User: A tyrosine on a strand of RimM, a ribosome maturation factor from Bacteroidota, sits against two helices of a 93-residue minibinder. I want to understand that site and its surroundings.
Target sequence, possibly a single domain: MDHKDYFYTGKILKPHGIHGALVIKIEVDFFDMLFDTVEYFFLEIDGYLVPFFISELTYNNQDTATAIFELIPDETEGKKFINTNLFLPNNMRPDNLVALSKYDHLQGYRIIDKNYGSLGTISAILHYSLNTVFQIYKDDCEVLIPATDAIVTDICDVSKEITINAPDGLIEIYLGEKNAEEE
Starting binder: QEFDYVTIAEFFIKQLIKLARKAPKDGPDLLAVIDAILEFLIDHDDYDDDNDEIIDELEEFREFLEDDDDDDEKPGEFLIEFLKEILEEFEEQ

In silico complex, binder last:
């Protein structure tokens, strides 16, 4: 399922107590900037993002928080959500991350590697807590390219294309991997 | 745990009612939730013939919320009553 207007925030790990509180794993580095303003998470249920309001959010450490969701009243119901992925809308990204990330607008741009050539168009910008990557589908193969200053050498917003210099072998791993996985 | 279609629809509608009560005007959060339930209902249109009417009504409300021609009144109570009717239809299934 394509979640293009949302970013992955973390996932539900386990119940905490008997009243439906849930421990969540926080997987974005900037969550401290959001903590006081987050009033809900979108839970991924069967591939759909369903909003769930929180009444309480307690930061346990940099990696975990405990949340009380208004529609999850006890431990029995809370157990149904273990391993559920959590998302937030892209418009909730901190302004300084948007200002620092020059790659977030590149969905739909053509992407050209200096050595390999054209990889097609960027299907999505995937955000993980430590990494941002370009998702491309080349010949029905998924290719994931790190969105870093070391790899991206040029961005042309007028022509909507970028030039990259991927490490030797990186692209071939994804394109050759499809043949190897069929074994 | 898997959830059936009716349960997921109920989750969506209950949360949208909550959001409508908290948001006096169109906000990114309210539109984001409406877009999410529209995506869900469109993907499940083959399972329930009533979805077509609900999709049309939600699309109309979405356009209303985006249109800055609205007066200064909150759309929340009207939207809440509409959403409660939809919730009752799903609960009857």
């Amino acid at each position: 399922m394509d979640h293009k207007d949302y970013f992955y925030t973390g996932k539900i790990l386990k119940p905490h107590g008997i009243h439906g509180a849930l421990v969540i794993k926080i997987e974005v580095d900037f969550f401290d900037m959001l903590f006081d303003t987050v009033e809900y998470f979108f839970l991924e249920i069967d591939g759909y993002l369903v909003p769930f309001f929180i009444s309480e959010l307690t930061y346990n450490n940099q990696d975990t928080a405990t949340a009380i969701f208004e529609l999850i009243p006890d431990e029995t119901e809370g157990k149904k959500f273990i391993n559920t992925n959590l998302f937030l809308p892209n418009n909730m990204r901190p302004d300084n991350l948007v200002a620092l990330s020059k790659y977030d607008h590149l969905q739909g741009y053509r992407i050209i590697d200096k050595n390999y050539g054209s990889l097609g168009t960027i299907s999505a910008i995937l955000h993980y807590s430590l990494n941002t990557v370009f998702q491309i589908y080349k010949d029905d193969c998924e290719v994931l390219i790190p969105a870093t200053d070391a790899i991206v050498t040029d961005i042309c917003d007028v022509s909507k294309e970028i030039t990259i210099n991927a490490p030797d072998g990186l692209i071939e791993i994804y394109l050759g991997e499809k043949n190897a996985e069929e074994e | 745990q898997e959830f059936d279609y009716v349960t997921i629809a109920e989750f969506f509608i209950k949360q949208l009612i909550k959001l409508a009560r908290k948001a006096p005007k169109d906000g990114p959060d309210l539109l984001a939730v409406i877009d999410a339930i529209l995506e869900f209902l469109i993907d499940h249109d083959d399972y329930d013939d009533d979805n077509d009417e609900i999709i049309d009504e939600l699309e109309e409300f979405r356009e209303f919320l985006e249109d800055d021609d609205d007066d200064d009144e909150k759309p929340g109570e009207f939207l809440i009553e509409f959403l409660k009717e939809i919730l009752e239809e799903f609960e009857e299934q």

Model: That is the target's Y48. Binder helix 1 lies along the stretch from I45 to F53, and helix 2 meets Y48, P51 and F42. Every structure and outcome here is computed, and none has been tested by experiment.

User: One candidate has F to P at position 12, L to I at position 19, D to Q at position 29 and F to E at position 40. How does it fare?

Model: In the starting binder, F12 lies on the target's Y48 through P51, L19 on F53 and F40 on Y48, while D29 has no steady partner. Predicted binding is reduced, so the starting design remains the template, the one to beat. No reliable pose emerges. Proline may disrupt helix 1, but the mutations cannot be judged separately.

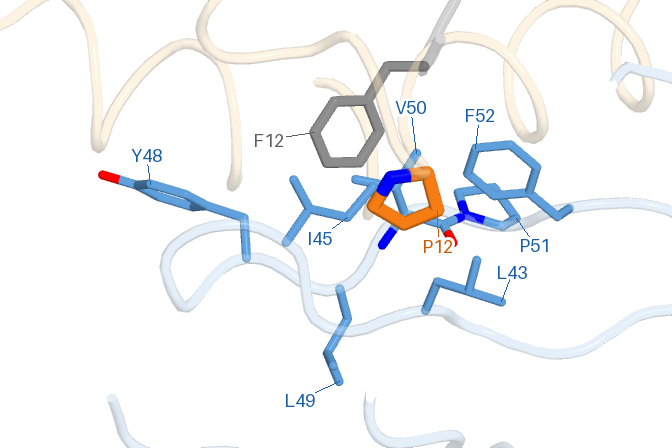
F to P at position 12, overlaid on the earlier pose near the target's Y48 to P51, with the old side chain gray, the new one orange and target residues blue. Only one of the repeated predictions is pictured each time, with dashes for its possible hydrogen bonds; the description keeps to bonds found in a majority of the models.

User: What about D to L at position 29 alone?

Model: The aspartate, on helix 2, makes no lasting target contact. This candidate comes out ahead in the prediction and becomes the template. Leucine reaches the target's Y40 and F42, and the binder's K22 switches its salt bridge from the target's E39 to E70. A nonpolar side chain probably suits those rings better than a charge that prefers water.

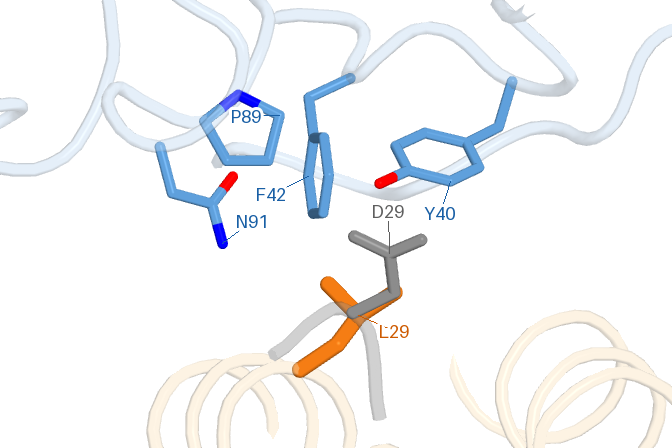
D to L at position 29, with the target's Y40, F42, P89 and N91.

User: And L to H at position 19?

Model: This helix 1 leucine rests on the target's F53. Predicted binding is sharply reduced, and the binder cannot be placed with confidence. Histidine's polar ring is likely a poor substitute on that hydrophobic surface.

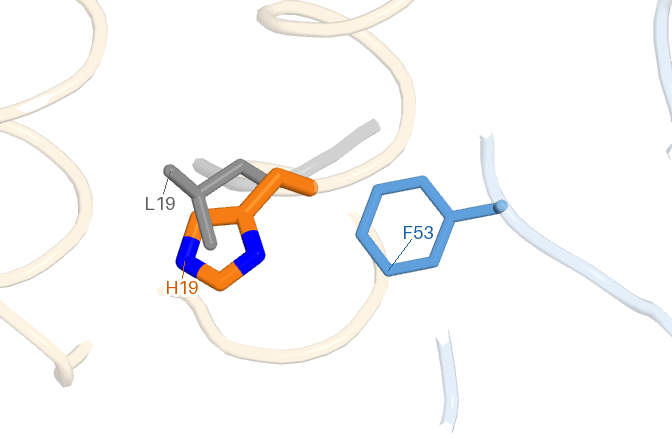
L to H at position 19, beside the target's F53.

User: What happens with F to H at position 40?

Model: The binder's F40 presses against the target's Y48. The candidate comes out far behind in the prediction, with no dependable pose. Histidine keeps a ring, but a smaller, more polar one, so aromatic character alone seems insufficient.

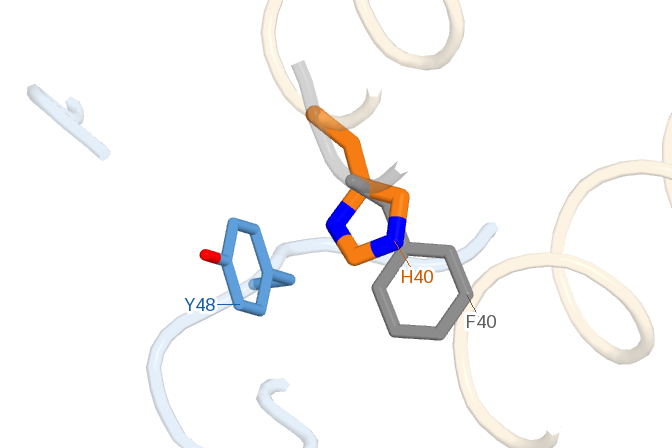
F to H at position 40, beside the target's Y48.

User: And F to N at position 40?

Model: This replaces the same ring against the target's Y48. Predicted binding is greatly reduced, and the placement is uncertain. A short polar amide presumably cannot cover the tyrosine, and it may also support the binder's own fold less well.

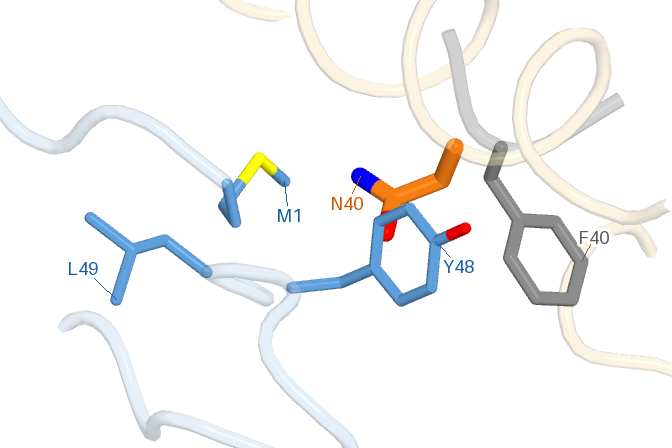
N in place of F at position 40, overlaid on the earlier pose near the target's M1, Y48 and L49.

User: Suppose we combine K to P at position 14, L to F at position 29, E to H at position 39 and F to M at position 40.

Model: In the template, K14 touches the target's L71, L29 its Y40 and F42, E39 its M1, and F40 its Y48. The combination falls far behind in the prediction, without a credible binding mode. A proline within helix 1 and the loss of the F40 ring are both suspects, though neither is isolated here.

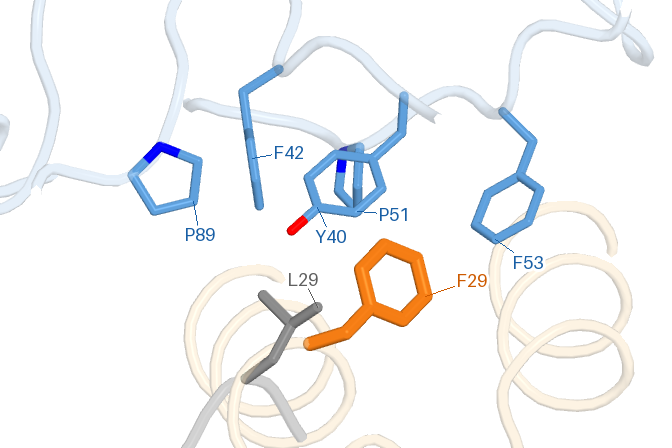
L to F at position 29, with the target's Y40, F42, P51, F53 and P89.

User: How does F to L at position 11 do?

Model: The binder's F11, on helix 1, nestles among the target's I45, F52 and F81. With leucine, predicted binding is much reduced and no trustworthy pose is found. Leucine is also hydrophobic, which suggests that the ring's size and flat shape matter.

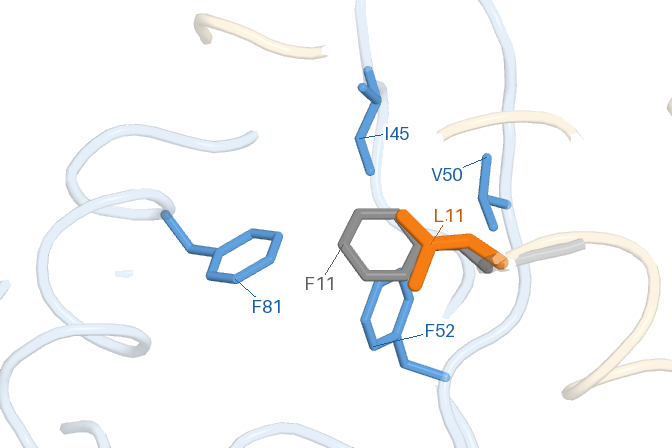
F to L at position 11, among the target's I45, V50, F52 and F81.

User: And F to A at position 11?

Model: The same contacts with the target's I45, F52 and F81 are at stake. This candidate comes out far behind in the prediction, again with its position unresolved. Alanine favors helices, but its methyl group probably leaves the ring's space empty.

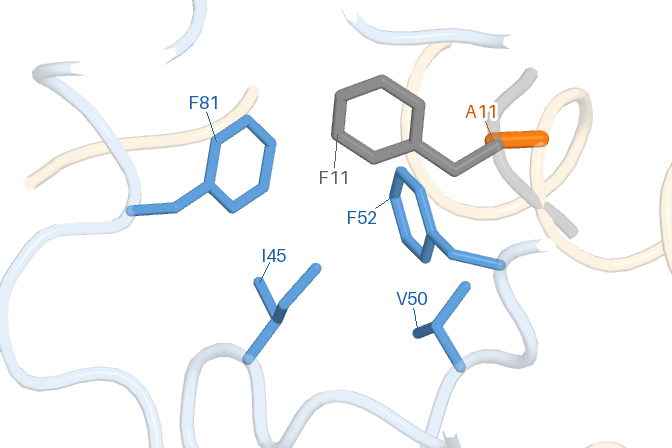
F to A at position 11, facing the target's I45, V50, F52 and F81.

User: What does K to R at position 22 do?

Model: The lysine leans on the target's F53 and forms a salt bridge with E70. Predicted binding is essentially unchanged, so the template keeps lysine. Arginine makes the same contacts, presumably because it also offers a long stem with a positive tip.

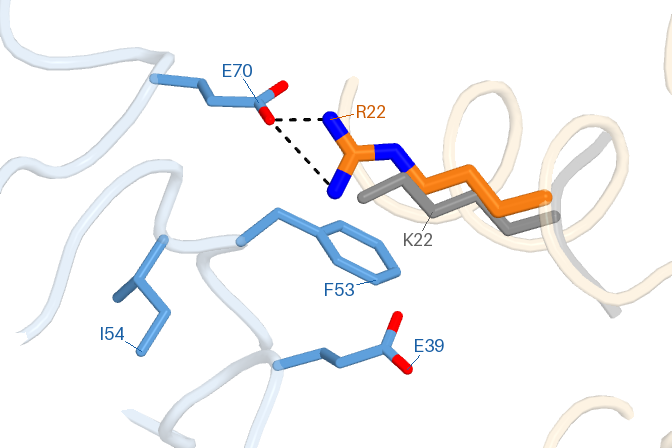
K to R at position 22, near the target's E39, F53 and E70.

User: How about Q to G at position 15?

Model: This helix 1 glutamine touches the target's P51, F52 and L71 and hydrogen bonds to the backbone of F53. Predicted binding is greatly improved, and this becomes the template. Glycine only grazes the target's P51 and F53. The binder's K22 returns from E70 to the target's E39, and its L29 leaves Y40. The contacts do not explain the gain, but removing the side chain may let the helix settle more comfortably against the strand.

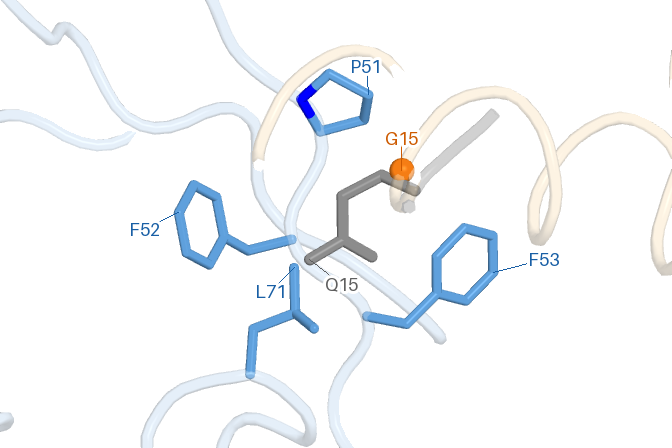
Q to G at position 15, opposite the target's P51, F52, F53 and L71.

User: And D to E at position 52?

Model: The binder's D52, on helix 3, has no regular contact with the target. The prediction comes out about level, and the template stays. Glutamate finds no partner either, as fits a position away from the interface, although the binder's F12 loses touch with the target's P51.

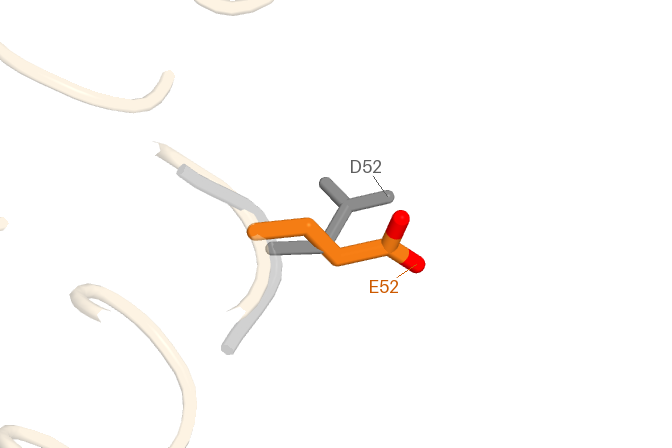
D to E at position 52, with no target residue near enough to draw.

User: What about L to M at position 19?

Model: The leucine still rests on the target's F53. Predicted binding is about unchanged, so methionine is not adopted. It reaches the target's F42 and P51 as well as F53, but the binder's F12 loses Y48 and L49, and its L29 loses F42. These shifts may cancel out. Unlike histidine, a flexible nonpolar chain seems acceptable here.

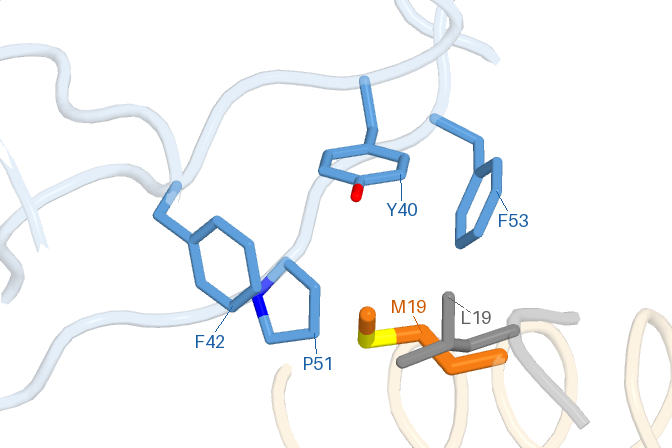
L to M at position 19, with the target's Y40, F42, P51 and F53.

User: Consider F to L at position 11, K to R at position 14, L to N at position 16 and L to K at position 29.

Model: In the template, F11 meets the target's F52 and F81, K14 touches L71, L16 brushes P51, and L29 lies on F42 and P89. Together the mutations come out far behind in the prediction. L11 keeps the target's F52 but trades F81 for L71, R14 stays on L71, N16 meets P51, and K29 has no stable partner. The binder's L19 gains contacts while its F12 and V33 lose some. Leucine at position 11 was costly alone, so it probably contributes, but the other mutations may too.

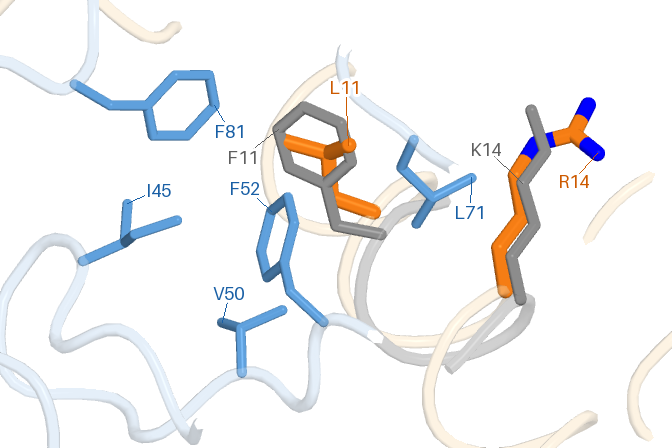
F to L at position 11 and K to R at position 14, near the target's I45, V50, F52, L71 and F81.

User: What about Q to S at position 1, I to L at position 13, K to R at position 22 and E to Q at position 39?

Model: The binder's Q1 touches the target's K80, and I13 has no steady partner. Its K22 pairs with the target's E39 and leans on F53, while its own E39 touches M1 and Y48. Predicted binding is improved, and the whole set enters the template. S1 hydrogen bonds to the target's D46, L13 stays off the interface, R22 keeps the lysine's contacts, and Q39 retains only M1. The binder's E2, K18 and L19 gain contacts with the target's K80, E70 and Y40 respectively, while F12 loses P51. The new hydrogen bond or the removal of a negative charge could help, but no single mutation can take the credit.

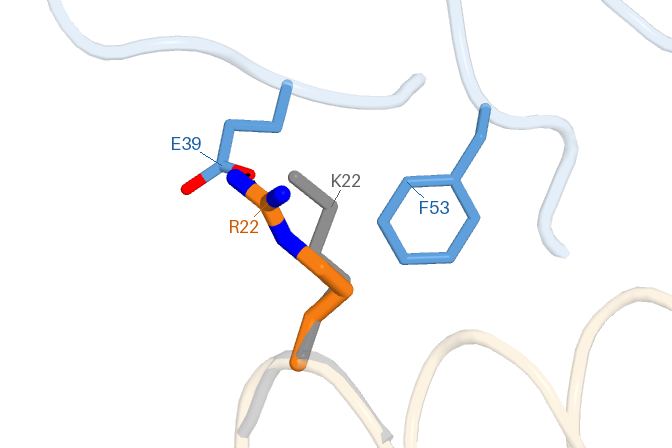
K to R at position 22, with the target's E39 and F53.

User: And V to T at position 33?

Model: This helix 2 valine sits on the target's F42 and P51. The candidate is roughly even with the template in the prediction and is not kept. Threonine holds P51 but loses F42, and its similar branched shape may be enough.

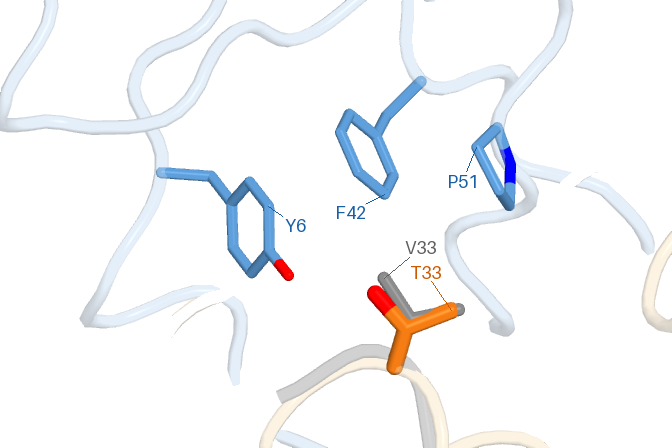
V to T at position 33, near the target's Y6, F42 and P51.

User: How does F to V at position 11 fare?

Model: The ring being replaced contacts the target's F52 and F81. Predicted binding is strongly reduced. Valine touches V50 and F52 but misses F81. The binder's L19 gains the target's P51, while its E2 loses K80 and its K18 no longer lies against E70. As with leucine and alanine, a smaller side chain seems unable to fill this space.

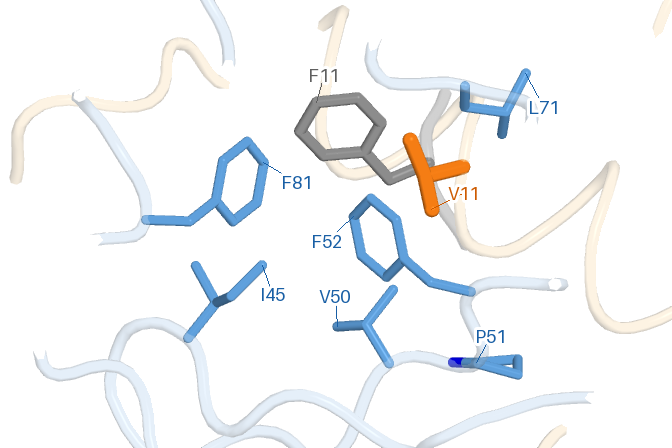
F to V at position 11, with the target's I45, V50, P51, F52, L71 and F81.

User: Which design is best overall, and what does this target want?

Model: The best carries S1, L13, G15, R22, L29 and Q39. It comes out far ahead of the start in the prediction, with a confidently modelled interface.
Its sequence: SEFDYVTIAEFFLKGLIKLARRAPKDGPLLLAVIDAILQFLIDHDDYDDDNDEIIDELEEFREFLEDDDDDDEKPGEFLIEFLKEILEEFEEQ

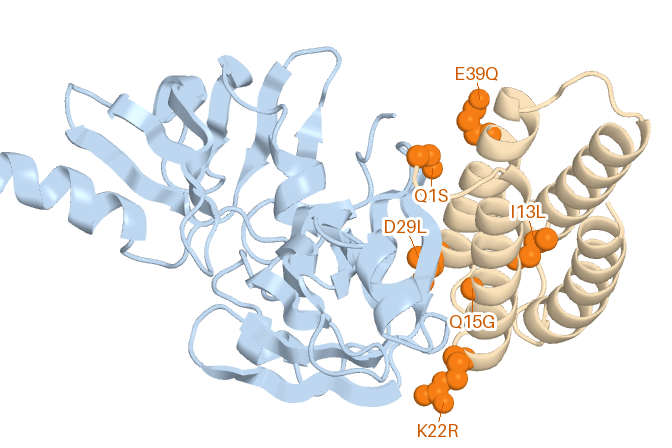
The final complex, with the target pale blue, the binder pale orange and side chains that differ from the start as orange spheres.

The predictions favor phenylalanine at binder position 11, against the target's F52 and F81, and at position 40, against Y48. The binder's F12, D43 and H44 also meet that tyrosine, though none was varied alone. They favor leucine or methionine at position 19 over the target's F53, leucine at position 29 by F42, and glycine rather than glutamine at position 15. Lysine or arginine serves at position 22, near the target's E39 and E70, and position 33 accepts valine or threonine.

They argue against smaller side chains at position 11, polar replacements at position 40 and histidine at position 19. Prolines in helix 1 also look risky, although they appear only alongside other mutations.